# Designing a helical minibinder against AIM41

The site on Altered inheritance of mitochondria protein 41 (AIM41) from Eurotiomycetes posed a problem of mixed chemistry. Nonpolar side chains lay among many arginines and lysines, on helices and an N-terminal loop, so a partner had to cover oily surface while accommodating positive charge. All structures and binding effects described here were computed, not measured.

Target sequence: MFQSIRFSSRLPARLVRWNSTGPALPPLMATLRTDLKTAMRAKDTTRLNVLRALISETNNAAKTASPIQTDIQLLSLIRKRLNASKDAAKEFAAAERPDLKEKEDAQVVVLEEYASQVKTLPIAEIKEVVTNEIAAMINANTKPNQGTVLKALFAPGGPLDGKPVDRKEVATEVKNALS

Starting binder, 75 residues in three helices: MSLVERFEAREKAYKEFFEILDKYLKQVKEEDKDEEYDKMMIILLEYSDQVEKKSREELLKELSEEMKEIAEKSQ

The two are predicted to dock like this:
């Protein structure tokens, strides 16, 4: 086989999917794949667990109606897993397993490392755009709320349409600006 | 399976997966090791994703059989 040795002058089916020309993948995936090889050779299980999960979930999403194709979409996945790891660390502490908490905290550090590699609009720019949109709604005698502001920001032709922003981060800034 | 049990099973599985990898990579010609390592890496990823669906012993047996096949075909 491999499995794909029957495929002897051709790649195994597994390798074909790994390197094939499917839907576009985030540019950061190249870094993740390179770092995975390095982590395997170093037997770095902390980094392996993070990278395996990110790569597997990104590849699986490519088979769905909601593929992860940009670094911003991948950042959303990274942040989701980061929050799950922080929650797991709290559970390990509550279970009196500080050894497992420490390992989970190390995974958080790795996730933060990869999150920091994604280029996004600076938070100051996001705050400015949110403030301007709220002001524009007030000037138009439209009452701004969480839903209407977010809808306007991301509407086609809106100020954040197509911009490199995490929607959850924008939602947080809208909440803060309306409080 | 509790969160603690899942974490520990995954850590133990990684340790045992690397033992299997090391065992069979030694049977691969030095000139082929980088290529065969890449193949084994992809297979390891697929088996690691199955940890919750199958017993650890079943997964390790299947992984060992596949890596042995890769090593034999490299000879």
């Amino acid at each position: 086989m491999f499995q794909s040795i029957r495929f002897s002058s051709r790649l195994p089916a597994r390798l074909v999917r790994w390197n094939s020309t499917g839907p576009a993948l985030p540019p950061l995936m190249a870094t993740l794949r390179t770092d995975l090889k390095t982590a395997m050779r170093a037997k770095d299980t902390t980094r392996l667990n993070v990278l395996r999960a990110l790569i597997s979930e990104t590849n699986n999403a490519a088979k769905t109606a909601s593929p992860i194709q940009t670094d911003i979409q991948l950042l959303s996945l990274i942040r989701k897993r980061l929050n799950a790891s922080k929650d797991a660390a709290k559970e390990f502490a509550a279970a009196e397993r500080p050894d497992l908490k420490e390992k989970e905290d190390a995974q958080v550090v790795v996730l933060e490392e990869y999150a920091s590699q994604v280029k996004t609009l600076p938070i100051a720019e996001i705050k400015e755009v949110v403030t301007n949109e709220i002001a524009a709604m007030i000037n138009a005698n439209t009452k701004p709320n969480q839903g209407t502001v977010l809808k306007a920001l991301f509407a086609p032709g809106g100020p954040l349409d197509g911009k490199p922003v995490d929607r959850k981060e924008v939602a947080t800034e809208v909440k803060n600006a309306l409080s | 399976m509790s969160l603690v049990e899942r974490f520990e099973a995954r850590e133990k599985a990684y340790k045992e997966f690397f033992e299997i990898l090391d065992k069979y990579l030694k049977q691969v010609k030095e000139e082929d090791k980088d290529e065969e390592y890449d193949k084994m890496m992809i297979i390891l990823l697929e088996y690691s994703d199955q940890v919750e669906k199958k017993s650890r012993e079943e997964l390790l047996k299947e992984l060992s059989e596949e890596m042995k096949e890769i090593a034999e075909k490299s000879q």

The binder's first helix reached target F92 and L100 at one end and target M40 and L48 at the other. Its second helix ran past target K37, R41 and R52. Each variant was made from, and compared with, the best design so far, called the incumbent.

1. The E66N variant had predicted binding on par with that of the starting design. Glutamate in the third helix had formed a salt bridge with target R14, whereas neutral asparagine found no lasting partner. The binder shifted, and its E46 also left R14. These contacts apparently contributed little, and the starting design remained the incumbent.

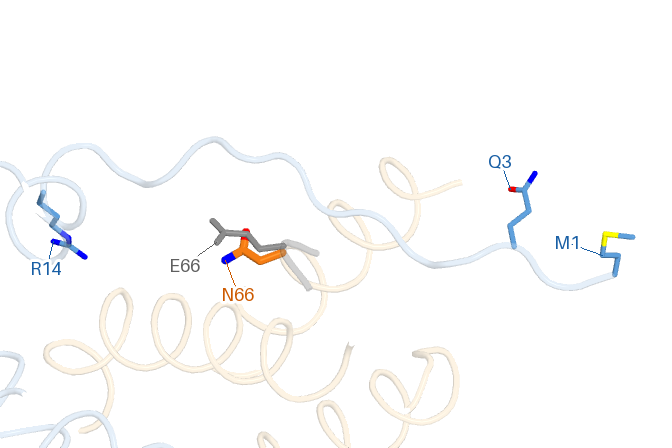
E66N is shown with the old side chain in gray, the new one in orange, and target M1, Q3 and R14 in blue. These views use one predicted model apiece and draw its polar contacts as dashes; the text follows the consensus of the predictions, so the two can differ.

2. The V4Y substitution reduced predicted affinity. Valine, early in the first helix, had rested against target F92, R97 and L100; tyrosine exchanged the R97 contact for A95. Binder F7 gained contact with target E104, but packing elsewhere against target N49 and W18 was lost. The larger ring may have disturbed the binder's seating, and valine was kept.

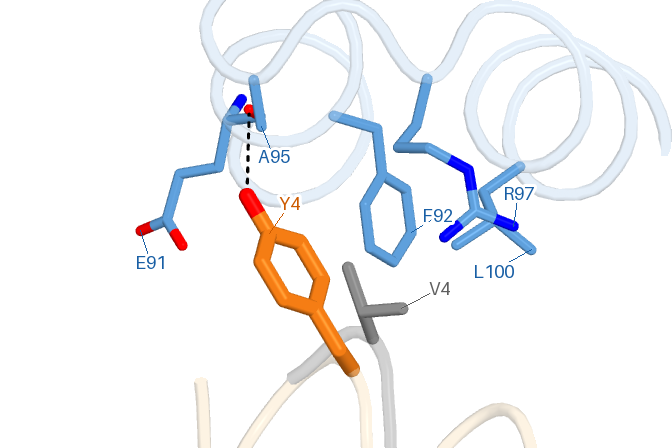
V4Y is shown with target E91, F92, A95, R97 and L100.

3. F7E likely made the binder neither tighter nor looser in the model. Phenylalanine in the first helix had touched target F92, L100 and K103. Glutamate retained only F92 and brought its negative charge near target E104. That this was tolerated suggested the ring was dispensable, but the substitution was not adopted.

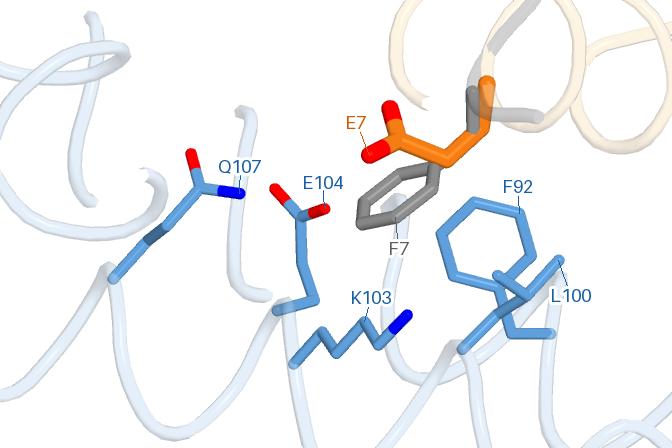
F7E is shown with target F92, L100, K103, E104 and Q107.

4. For predicted binding, E8N, R10Q and S48E together were very harmful. Binder E8 had paired with target R97, binder R10 had hydrogen-bonded to target N49, and binder S48 had lain against target R52. The variant could not be placed reliably on the target, so its contacts were unknown. Lost polar interactions or crowding at position 48 were plausible causes, but none was isolated, and the set was discarded.

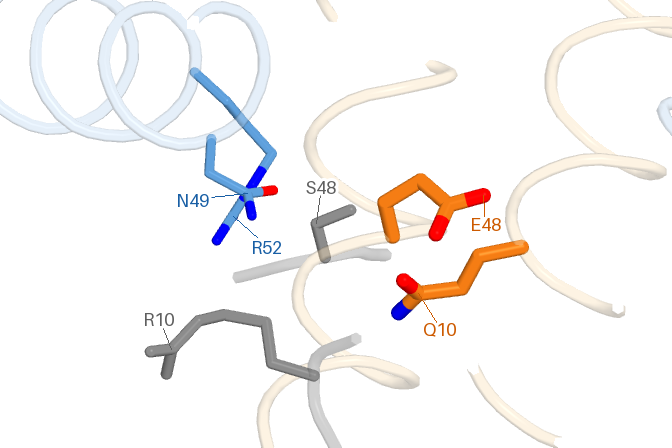
S48E and R10Q are shown with target N49 and R52.

5. The L3W variant was predicted to bind more weakly than the incumbent. Leucine near the binder's N-terminus had fitted against target A88, E91 and F92. With tryptophan, the binder moved and the E91 contact disappeared. The rigid indole probably fitted this surface less well, and leucine stayed.

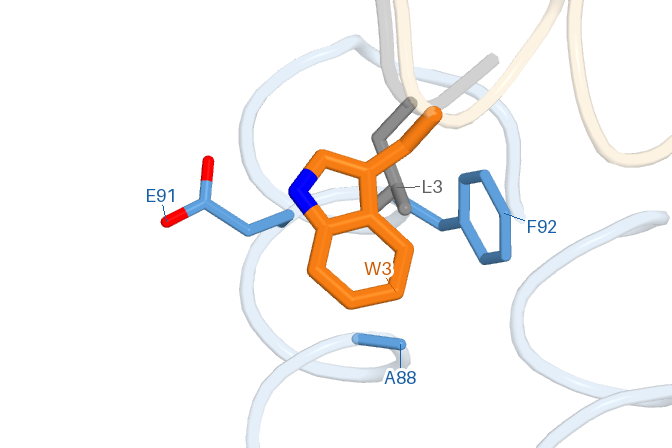
L3W is shown with target A88, E91 and F92.

6. The V51I substitution enhanced predicted affinity. Valine in the second helix had made no persistent contact, whereas isoleucine, one carbon larger, reached target R52. As the binder resettled, its L44 also met R52, and its S48 formed hydrogen bonds with target R52 and S56. Binder R10 no longer lay near the like charge of R52, although binder E46 and E66 lost target R14. A better fit around R52, whose long side chain offers nonpolar surface, probably explained the gain. This variant became the incumbent.

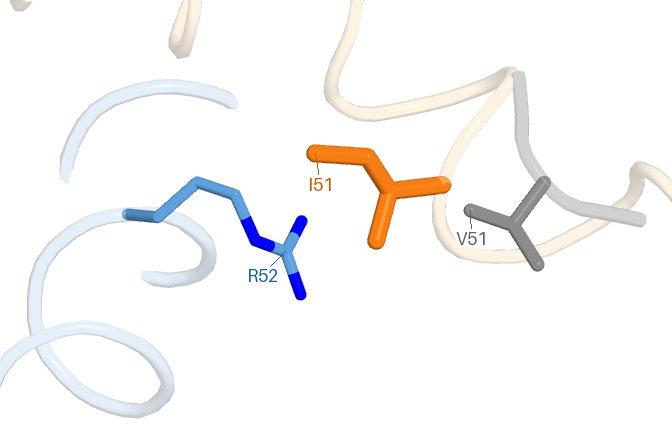
V51I is shown with target R52.

7. E46Y likely made the binder looser, according to the prediction. This second-helix glutamate had no stable partner in the incumbent, and tyrosine reached target L15 and W18. However, the binder shifted, its Y14 lost target T45 and L48, and its R10 again approached the positive charge of target R52. The new contacts seemed not to repay that disruption, so glutamate was retained.

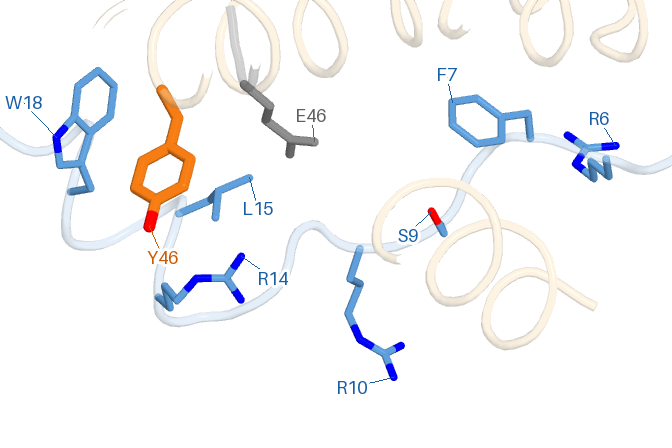
E46Y is shown with nearby target residues, including R14, L15 and W18.

8. For modelled binding, combining D34M, Y37Q and I51Q was very damaging. In the second helix, D34 had formed salt bridges with target K37 and R41, and Y37 had covered target K37, M40 and R41. Both replacements merely touched R41, while Q51 lost the hold on target R52. Charge pairing and packing were removed together, so their shares of the loss could not be separated. The incumbent stood.

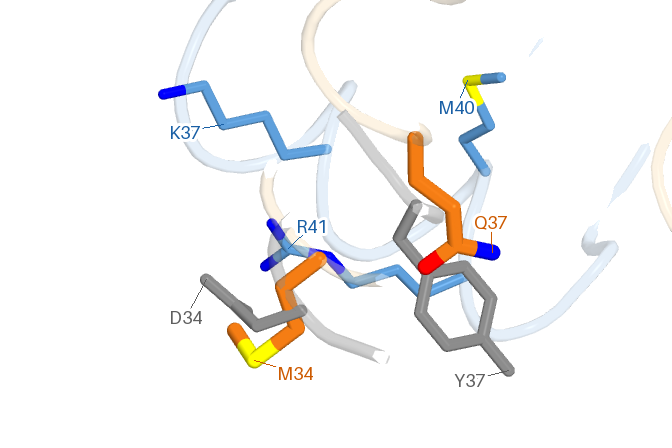
Y37Q and D34M are shown with target K37, M40 and R41.

9. The D38P variant had far weaker predicted binding than the incumbent. Aspartate had formed a salt bridge with target K37, and no dependable arrangement of the complex emerged with proline. Proline lacks both the charge and the backbone amide hydrogen that a helix uses, so it may have distorted the second helix as well. It was rejected.

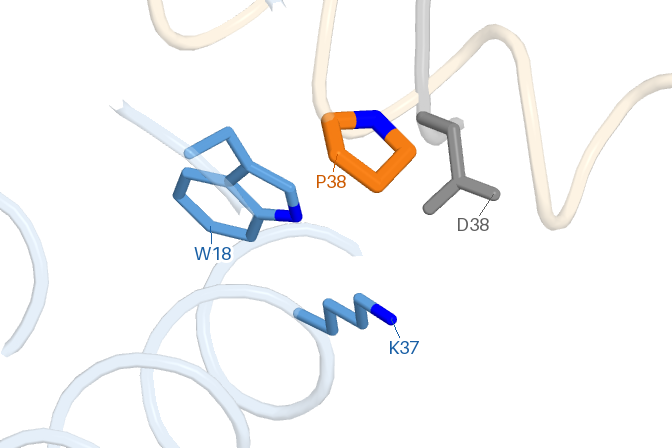
D38P is shown with target W18 and K37.

10. The L59F substitution raised computed affinity. Neither side chain at this third-helix position made sustained contact with the target, and a backbone hydrogen bond between binder S48 and target R52 was lost. The contacts therefore did not explain the gain, although better packing within the binder was possible. L59F was carried forward alongside V51I.

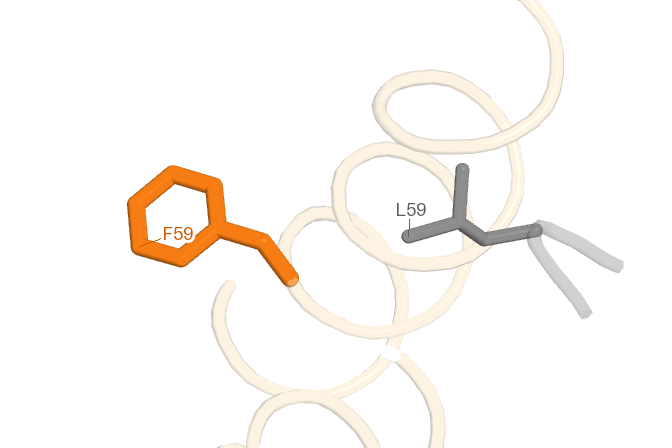
L59F is shown with the old binder laid onto the new pose and no target residue close enough to draw.

11. Together, F7I, F17A and L21V were predicted to make a much looser binder. In the first helix, F7 had met target F92, L100 and K103, while F17 and L21 had both leaned on target M40. The variant's position on the target was too uncertain to assign contacts. Shrinking these nonpolar side chains at once may have undermined the interface or the binder's own core, and none of the changes was kept.

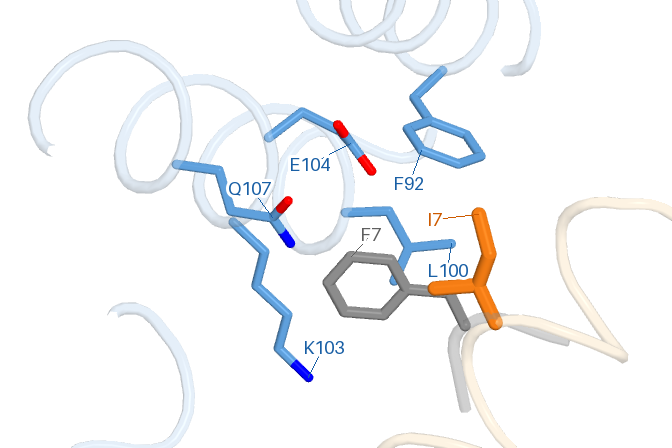
F7I is shown with target F92, L100, K103, E104 and Q107.

12. For predicted binding, M40L, Y47H and R56G were jointly beneficial. The binder's M40, in the second helix, had touched the target's M40; leucine instead met L11 in the target's N-terminal loop. Binder Y24 gained packing and a hydrogen bond to the backbone of L11, and binder D32 settled against target R10. Binder positions 47, in the same helix, and 56, in a loop, had no regular target contact before or after. Closer engagement of the target's loop was a plausible cause, though no single substitution could be credited. All three entered the incumbent.

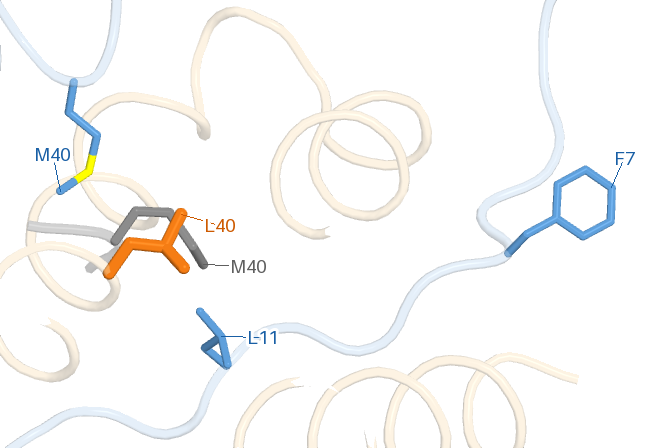
M40L is shown with target F7, L11 and M40.

13. The variant carrying R10T, L40V and I42E bound more weakly than the incumbent in the model. Threonine only grazed target N49, to which arginine had hydrogen-bonded. Valine met target M40 instead of L11, and glutamate traded packing against target R14 and V16 for a salt bridge with target R33. Binder Y24 and D32 also lost interactions with the target's loop. A poorer grip on that loop may have outweighed the new ion pair, and the set was dropped.

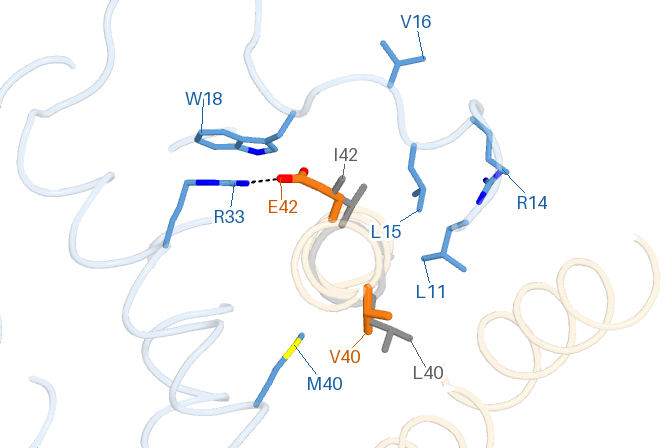
I42E and L40V are shown with target residues including L11, R14, V16, R33 and M40.

14. The F7A substitution was neutral with respect to predicted affinity. Alanine still touched target F92 and L100 but lost K103, against which binder E11 now rested. Binder R10 also let go of target N49. As with F7E, the ring appeared unnecessary, although without a gain the incumbent kept it.

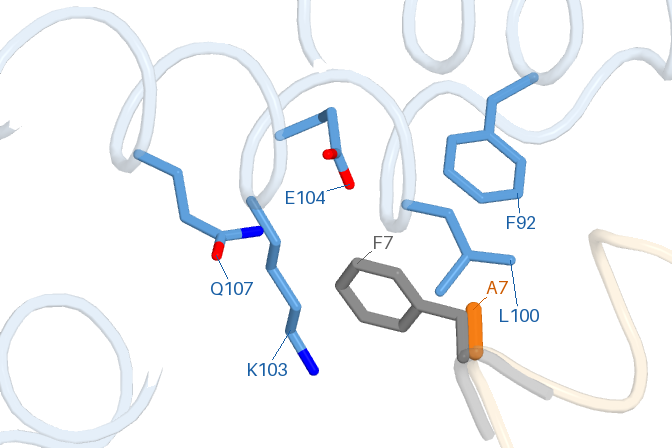
F7A is shown with target F92, L100, K103, E104 and Q107.

15. F17M likely left the modelled binder neither tighter nor looser. Phenylalanine in the first helix had lain against target M40, whereas methionine only brushed target L48. Binder L21 also lost target M40, but binder L40 gained it, and binder E30 paired with target R41. These changes may have offset one another, and the incumbent was unchanged.

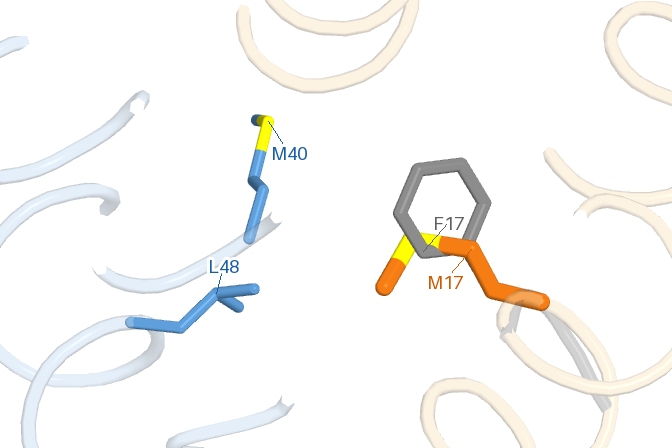
F17M is shown with target M40 and L48.

The best design overall was variant 12, which carried M40L, Y47H, V51I, R56G and L59F. Its predicted binding was far better than that of the starting design, and its interface was modelled with confidence.

Final sequence: MSLVERFEAREKAYKEFFEILDKYLKQVKEEDKDEEYDKLMIILLEHSDQIEKKSGEEFLKELSEEMKEIAEKSQ

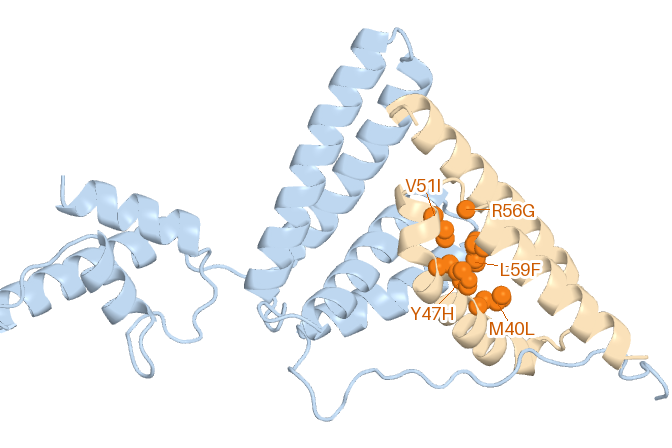
The final complex is shown with the target in pale blue, the binder in pale orange, and side chains that differ from the start as orange spheres.

Against this target, the predictions favored closely fitted nonpolar side chains bordered by acidic ones. Near target F92, the binder's aliphatic L3 and V4 did better than large aromatics, while position 7 tolerated both alanine and glutamate. Binder Y14, F18, Y37 and L44 covered the region around target M40 and L48, and position 17 accepted methionine. Isoleucine was preferred to valine at binder position 51, joining the small, hydrogen-bonding S48 at target R52. Away from the interface, phenylalanine was favored at binder position 59.

Binder D34 and D38 supplied negative charge near target K37 and R41, and the nonpolar binder residues L40 and I42 met the target's N-terminal loop, although the evidence for these positions came only from combined substitutions or proline. The predictions argued against proline within the second helix, against stripping several packing or polar contacts at once, and against added bulk, as at binder position 46, that won new contacts at the expense of established ones.